# Side-chain replacements in a minibinder against cytidylate kinase

The target is cytidylate kinase from *Methanosphaera stadtmanae*.

Target sequence: MIITIGGLAGTGTSTTAKTLSQEINIPFISAGDVFRQMAVENNMTLLEFSEFAEGNDNIDKALDKRQAEIANNSENLIVEGRISAFFVNADYRIWLKAPDNVRAERISYREDKSLDTVKQEIAERTASERKRYMEIHDIDIDNLDIYDLIINTDTFNIESTVNIIKKCIENKK

Starting binder sequence: SKAETAERAKDLYGEYRVAKAAGDKEKQEELLEQLLDAAAEFQGVNPTEALKNEFRKNKTFLYTYIFGALVEYFGDEFFQNQ

Modelled complex:
């Protein structure tokens, strides 16, 4: 069983993936894990590798291909990543959402930054990422047609979100 | 505790680097198995034998999971110890 969990920053994708992994006994990996391992392979710090990747679209493509390869060679896997659903051949594709103000509050608390700073960073990051996904991958991140289940994590806490996903998995398509 | 696991992981990674430099593949594999336990704890996951068996089936996954977790936990400190 292959599951993807995607969402914008501050929607709870990492916590959901980890909690689900523990409850259904399926391993997880994130796009961030792949990126960090690639930095190690290239003998670069994360900052150096991030700068290198910005100048080289092939790094983004390699990141996506590696996620797909890991999933294709796994019987059971949860893949956590914003656009992983577009590259991974998954049985269930899940998107987490939350209102922008809720996302900003969660990030502000977690990173110990002012709410105004976080709101500016989110706006700039979201615009940059939307442009990059379209230019490199021809992906419209606002088009949710590929997802099987969309959950508002302001309405549903971590326990409820995970229970909804478990119920979805138990009711095979 | 995560602090105790962090100290163990630093020691294991140091031993792994030595084994890798020596070309000792058997020792490398033994140390990767122990590093997997630390990586799973950093991710808040209980490393059951079932989960370990999934990691053993795919070497790319095993390396990605271990080093993804170590770099996430240690940050810049990881690269200082290379």
């Amino acid at each position: 069983m292959i599951i993807t969990i995607g969402g914008l920053a501050g929607t709870g994708t990492s916590t959901t993936a980890k909690t689900l992994s523990q409850e259904i006994n399926i391993p997880f990996i994130s796009a961030g894990d792949v990126f960090r391992q690639m930095a190690v392979e290239n003998n670069m710090t994360l900052l150096e590798f991030s700068e290198f990747a910005e100048g080289n679209d092939n790094i983004d493509k390699a990141l996506d291909k590696r996620q797909a390869e890991i999933a294709n060679n796994s019987e059971n896997l949860i893949v956590e990543g914003r656009i992983s659903a577009f590259f991974v051949n998954a049985d269930y594709r899940i998107w987490l959402k939350a209102p922008d103000n809720v996302r900003a509050e969660r990030i502000s608390y977690r990173e110990d930054k002012s709410l105004d700073t976080v709101k500016q960073e989110i706006a700039e990051r979201t615009a940059s990422e939307r442009k990059r996904y379209m230019e490199i991958h021809d992906i419209d991140i606002d088009n949710l047609d590929i997802y099987d289940l969309i959950i508002n994590t302001d309405t549903f806490n971590i326990e409820s979100t995970v229970n909804i996903i478990k119920k979805c998995i138990e009711n095979k398509k | 505790s995560k602090a105790e696991t962090a100290e163990r992981a630093k020691d294991l990674y140091g031993e792994y680097r030595v084994a890798k430099a020596a070309g000792d593949k058997e020792k490398q594999e033994e140390l990767l198995e122990q590093l997997l336990d630390a990586a799973a704890e950093f991710q808040g996951v209980n490393p059951t034998e079932a989960l370990k068996n999934e990691f053993r089936k795919n070497k790319t996954f095993l390396y990605t999971y271990i080093f993804g977790a170590l770099v996430e936990y240690f940050g810049d400190e990881f690269f200082q110890n290379q």

All structures and effects on binding are a prediction model's estimates, presumably sensible but not measured.

## p.Asn46His, p.Tyr65Leu and p.Val71Tyr

Together, these binder replacements are predicted to be tolerated, with binding about unchanged. The backbone hydrogen bond from loop position 46 moves from target Gln22 to Asn25 as the binder shifts. Leu65, like the tyrosine, only grazes target Phe28 and Ile29, while Tyr71 keeps valine's contacts with target Arg36 and Leu46. The starting sequence remains the best design so far.

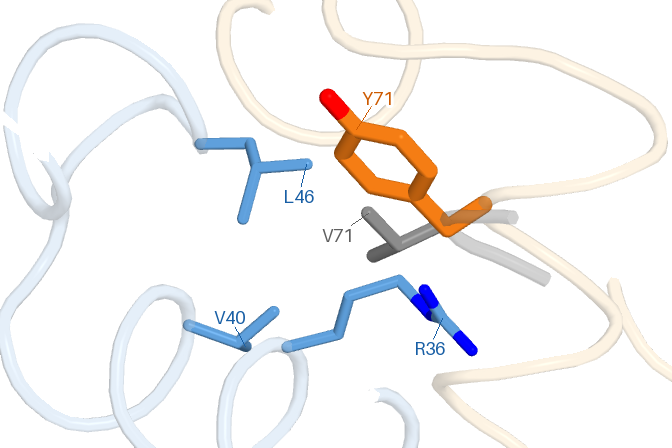
The p.Val71Tyr site, with the old side chain in gray, the new one in orange and target Arg36, Val40 and Leu46 in blue. Each close-up shows one of several predicted models, with close polar atoms joined by dashes; the description keeps to bonds found in a majority of the models.

## p.Gln43Glu, p.Phe61His and p.Gln82Phe

Computed binding goes down sharply, and the mutant is set aside. Beforehand, binder Gln43 hydrogen-bonds to target Lys18, Gln82 has no steady partner, and Phe61 in helix 4 lies against target Pro27, Ile29, Ile70 and Leu77. The mutant cannot be placed reliably. Polar histidine may suit that hydrophobic patch poorly, although its effect is not isolated.

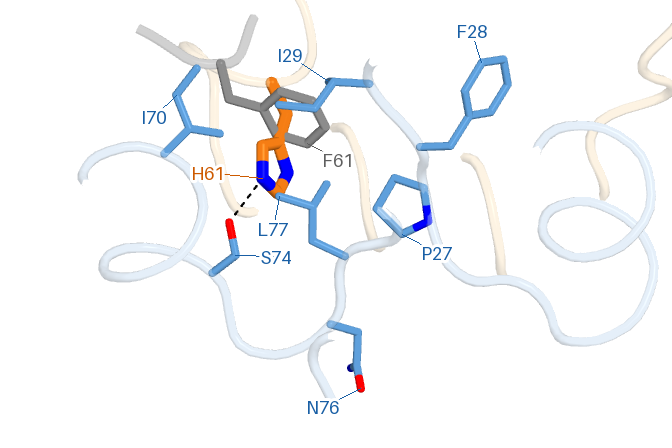
The p.Phe61His site, with target residues including Pro27, Ile29, Ile70 and Leu77.

## p.Asn58Phe

This replacement is predicted to diminish binding and is not kept. Asn58, in a binder loop, hydrogen-bonds to the backbone of target Ile70. A phenylalanine side chain cannot do so and needs more room. Either could explain the loss, but the mutant's position is too uncertain to tell.

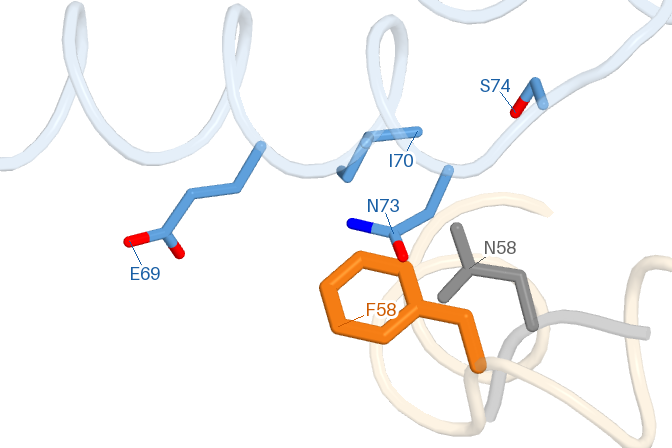
The p.Asn58Phe site beside target Glu69, Ile70, Asn73 and Ser74.

## p.Gln43Leu, p.Thr48Arg and p.Glu72Gln

The predicted effect is strongly negative, so none is retained. In the best design so far, Gln43 hydrogen-bonds to target Lys18, Thr48 brushes target Asn25, and Glu72 forms a salt bridge with target Arg36. No dependable complex emerges for the mutant. Losing both polar interactions may be costly, though the added arginine could also contribute.

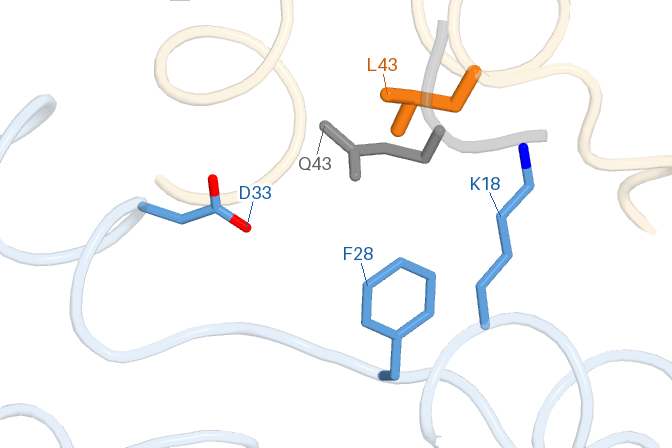
The p.Gln43Leu site with target Lys18, Phe28 and Asp33.

## p.Val71Glu

Computed binding probably goes down, and valine stays. Val71 in binder helix 4 rests against target Arg36 and Leu46. Glutamate gains a salt bridge with Arg36 but loses Leu46, and the shifted binder gives up its hydrogen bond to target Lys18. The new charge pair seems not to repay what is lost.

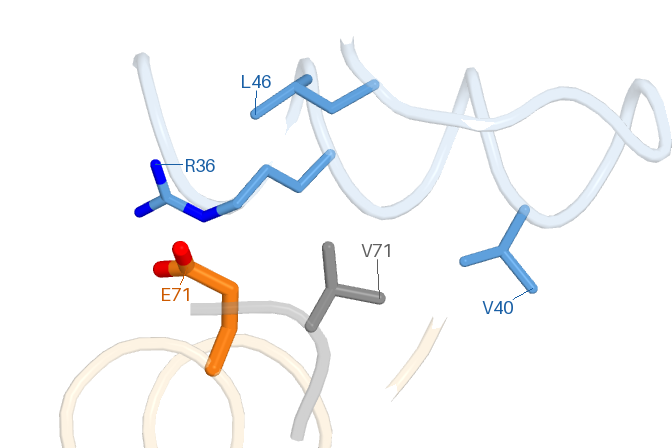
The p.Val71Glu site with target Arg36, Val40 and Leu46.

## p.Gln43Tyr, p.Glu72Ser and p.Phe79Leu

This mutant is predicted to boost binding and becomes the best design so far. The binder shifts, with Tyr43 in helix 2 keeping contact with target Phe28 while Ser72 takes over the hydrogen bond to target Lys18. Serine gives up the salt bridge to target Arg36, but also removes a negative charge near target Asp33, which may relieve repulsion. In helix 5, Leu79 meets target Arg36, whereas phenylalanine lay against target Ala39, Val40, Met44 and Thr45. This comparison cannot apportion the credit.

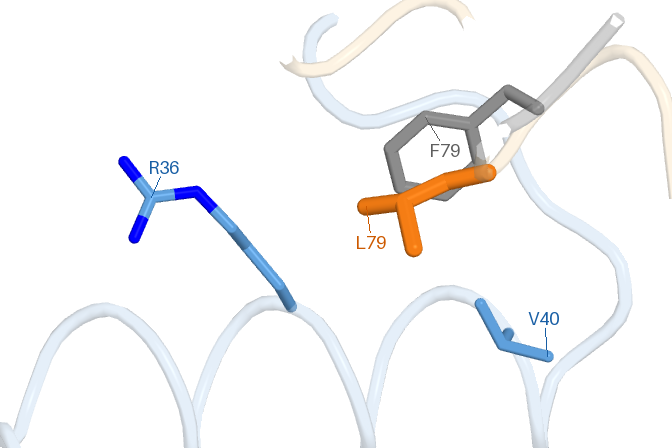
The p.Phe79Leu site with target Arg36 and Val40, the old binder superimposed on the new pose.

## p.Thr48His

Histidine here is predicted to be damaging and is not carried forward. Both residues at this binder loop position only skim target Asn25, so the local contacts do not explain the result. Elsewhere, binder Ser72 loses its hydrogen bond to target Lys18, although other hydrogen bonds appear.

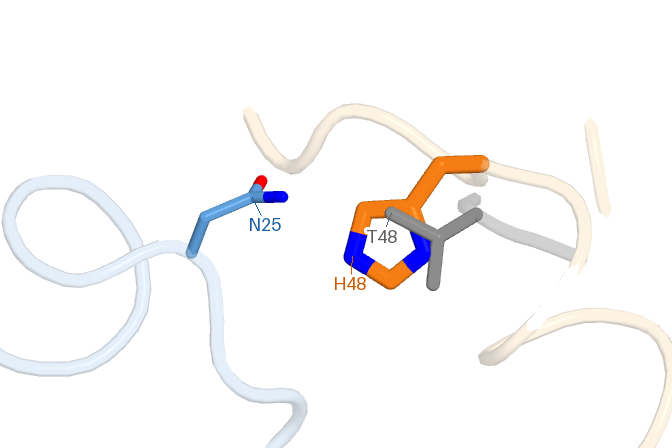
The p.Thr48His site beside target Asn25.

## p.Asn46Leu, p.Glu54Asn and p.Gly68Lys

Computed binding falls steeply, and the mutant is discarded. In the best design so far, the Asn46 backbone hydrogen-bonds to target Asn25, and Glu54 in helix 3 bonds to the backbone of target Glu75 despite their like charges. Binder Gly68 sits just within reach of target Asp33. Lysine could in principle pair with that aspartate, but may be too bulky; the mutant has no trustworthy placement to settle this.

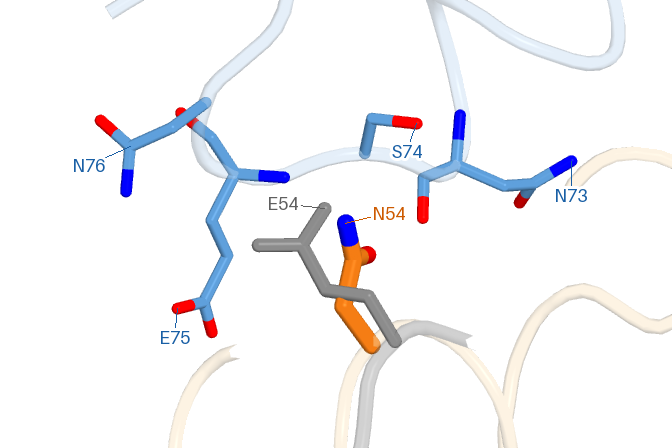
The p.Glu54Asn site with target Asn73, Ser74, Glu75 and Asn76.

## p.Leu51Gln, p.Tyr63Leu and p.Phe67Ile

The predicted effect is positive, and all three join the best design so far. Binder Leu51 rested on target Pro27, whereas Gln51 lightly touches target Asn25, Ile26, Pro27 and Asn76. In helix 4, close contact with target Gln37 passes from position 67 to Leu63. Glutamine may suit its partly polar surroundings, and smaller side chains may fit better around Gln37, but the contacts offer no clear explanation.

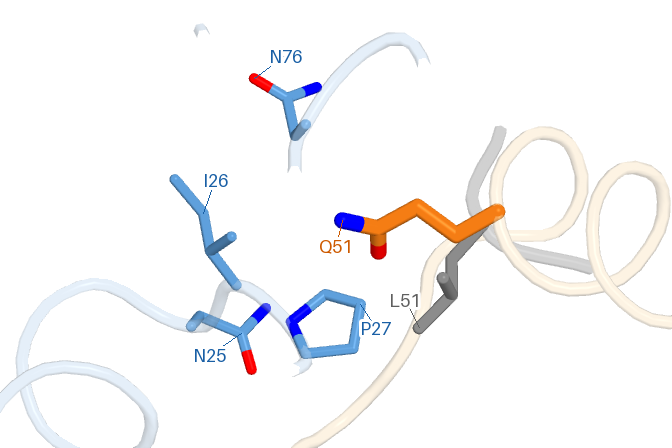
The p.Leu51Gln site with target Asn25, Ile26, Pro27 and Asn76.

## p.Gly44Thr, p.Gly68Ser and p.Gln82Leu

This combination is predicted to be highly damaging and is dropped. Binder Thr44 grazes target Asn25 instead of Gln22, Ser68 gains a hydrogen bond to target Asp33, and the previously unengaged position 82 contacts target Arg36 and the backbone of target Leu46. However, the binder moves, separating Tyr43 from target Phe28, and Val45 and Asn46 from target Asn25. The new contacts apparently fail to compensate.

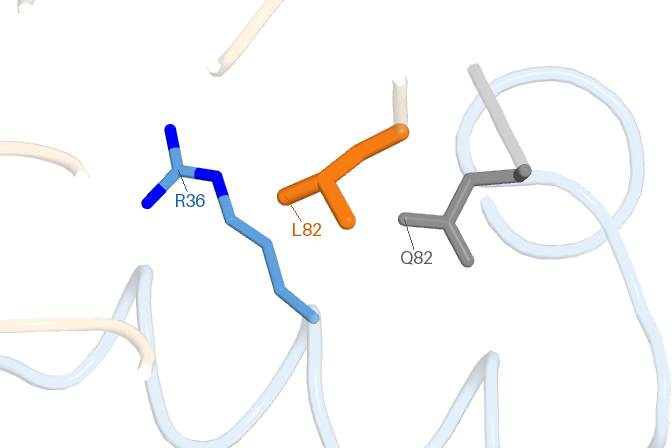
The p.Gln82Leu site with target Arg36, the old binder superimposed on the new pose.

## p.Tyr43Gln

Restoring glutamine is predicted to diminish binding, so tyrosine stays. Binder Tyr43 lies against target Phe28, while Gln43 here makes a backbone hydrogen bond to target Gln22 instead. This single replacement isolates the value of tyrosine in the present background, plausibly from contact between the two aromatic rings.

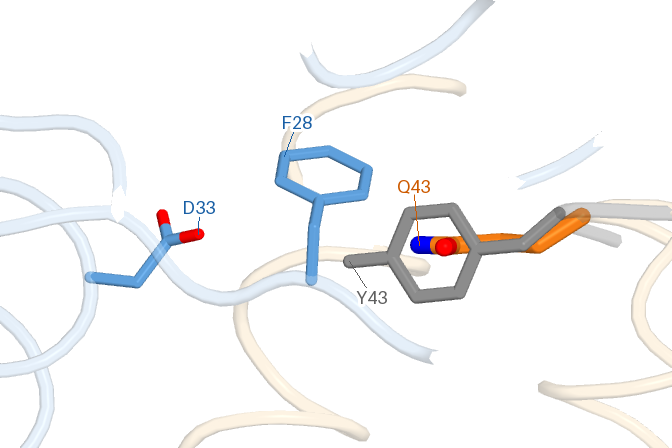
The p.Tyr43Gln site with target Phe28 and Asp33.

## p.Asn46Lys, p.Tyr65Phe and p.Gly68Ala

Computed binding goes far down, leaving the best design so far unchanged. Before replacement, binder Asn46 bonds through its backbone to target Asn25, Tyr65 leans on target Pro27, and Gly68 brushes target Asp33. The mutant's docking is uncertain. Even a methyl group at 68 might crowd the interface, but the new lysine or missing hydroxyl could equally matter.

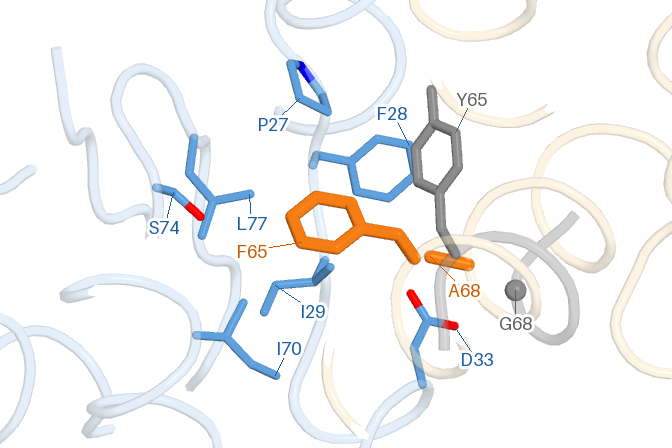
The p.Tyr65Phe and p.Gly68Ala sites, with target residues including Pro27, Phe28, Ile29 and Asp33.

## p.Tyr43Ile, p.Phe61Gln and p.Tyr65Asp

A large negative effect is predicted, and the mutant is not kept. It removes binder rings that contact target Phe28 (Tyr43), Pro27 (Tyr65), and Ile29, Ile70 and Leu77 (Phe61). No reliable arrangement is found. Offering polar or charged groups to this hydrophobic surface is a likely cause.

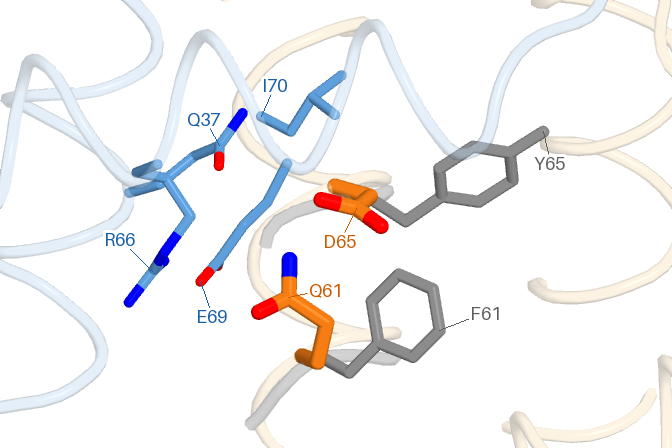
The p.Phe61Gln and p.Tyr65Asp sites with target Gln37, Arg66, Glu69 and Ile70, the old binder superimposed on the new pose.

## p.Gln80Asp

This replacement is predicted to boost binding greatly, giving a new best design so far. In binder helix 5, Gln80 hardly reaches target Thr45, whereas Asp80 sits against it. Binder Leu79 also gains contact with target Leu46, and Gln51 hydrogen-bonds to the backbone of target Asn25. The shorter side chain may let the helix settle more closely; no salt bridge to Asp80 appears.

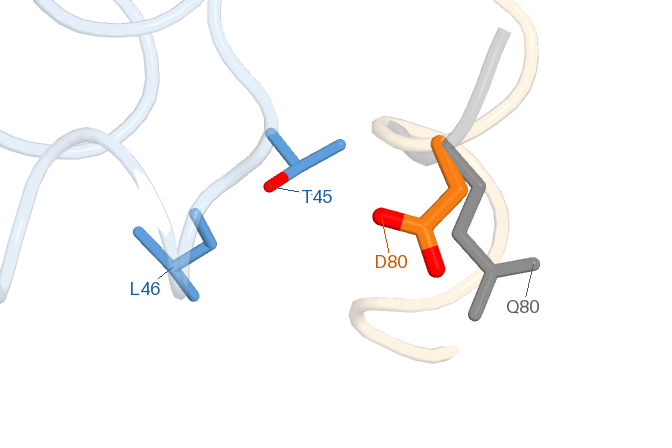
The p.Gln80Asp site with target Thr45 and Leu46.

## p.Asn46Glu, p.Thr60Ile and p.Ile67Leu

These replacements are predicted to be severely damaging and are not adopted. In the best design so far, Asn46 bonds to target Asn25, Thr60 rests against target Arg66, and Ile67 lightly touches target Asp33, Arg36, Gln37 and Val40. The mutant cannot be positioned with confidence, and the old contacts do not reveal which replacement is responsible.

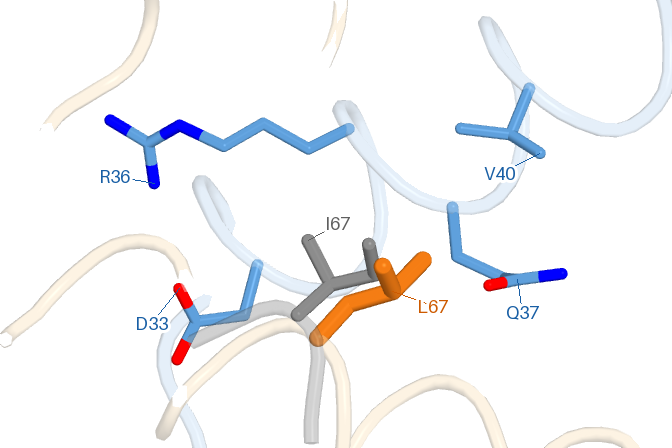
The p.Ile67Leu site with target Asp33, Arg36, Gln37 and Val40.

## The final design and what the predictions favor

The best design overall carries p.Gln43Tyr, p.Leu51Gln, p.Tyr63Leu, p.Phe67Ile, p.Glu72Ser, p.Phe79Leu and p.Gln80Asp. Its interface is confidently modelled, and its predicted binding is far better than that of the starting design.

Final binder sequence: SKAETAERAKDLYGEYRVAKAAGDKEKQEELLEQLLDAAAEFYGVNPTEAQKNEFRKNKTFLLTYIIGALVSYFGDEFLDNQ

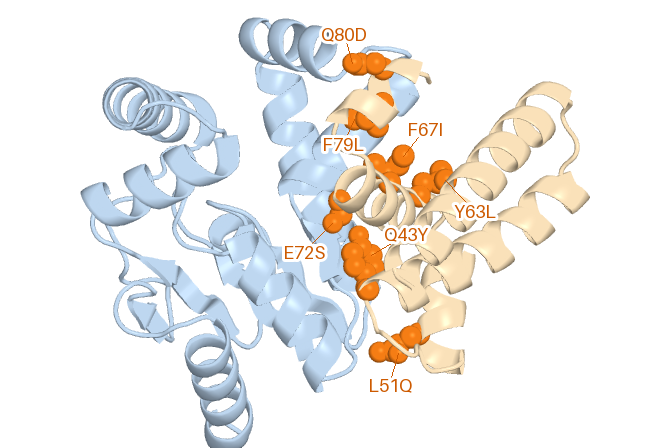
The final complex, with the target in pale blue, the binder in pale orange and side chains that differ from the start as orange spheres.

The predictions favor aromatic cover for the target's hydrophobic surface: binder Tyr43 on target Phe28, Phe55 and Tyr65 on target Pro27, and Phe61 on target Ile29, Ile70 and Leu77. Of these, only Tyr43 is tested alone. Along the target helix from Asp33 to Gln37, they favor moderately sized, uncharged side chains, namely binder Leu63, Thr64, Val71 and Leu79.

Polar residues complete the modelled interface. Binder Asp80 against target Thr45 has the strongest individual support. Ser72 hydrogen-bonds to target Lys18, Asp76 pairs with target Arg36, and Gln51 and the Asn46 backbone hold target Asn25.

In the binder, the predictions disfavor glutamine at 43, histidine at 48, phenylalanine at 58 and probably glutamate at 71. With less certainty, because the evidence comes from combined replacements, they also argue against polar residues at 61 and against enlarging Gly68. An added hydrogen bond or salt bridge need not improve computed binding when existing contacts are lost with it.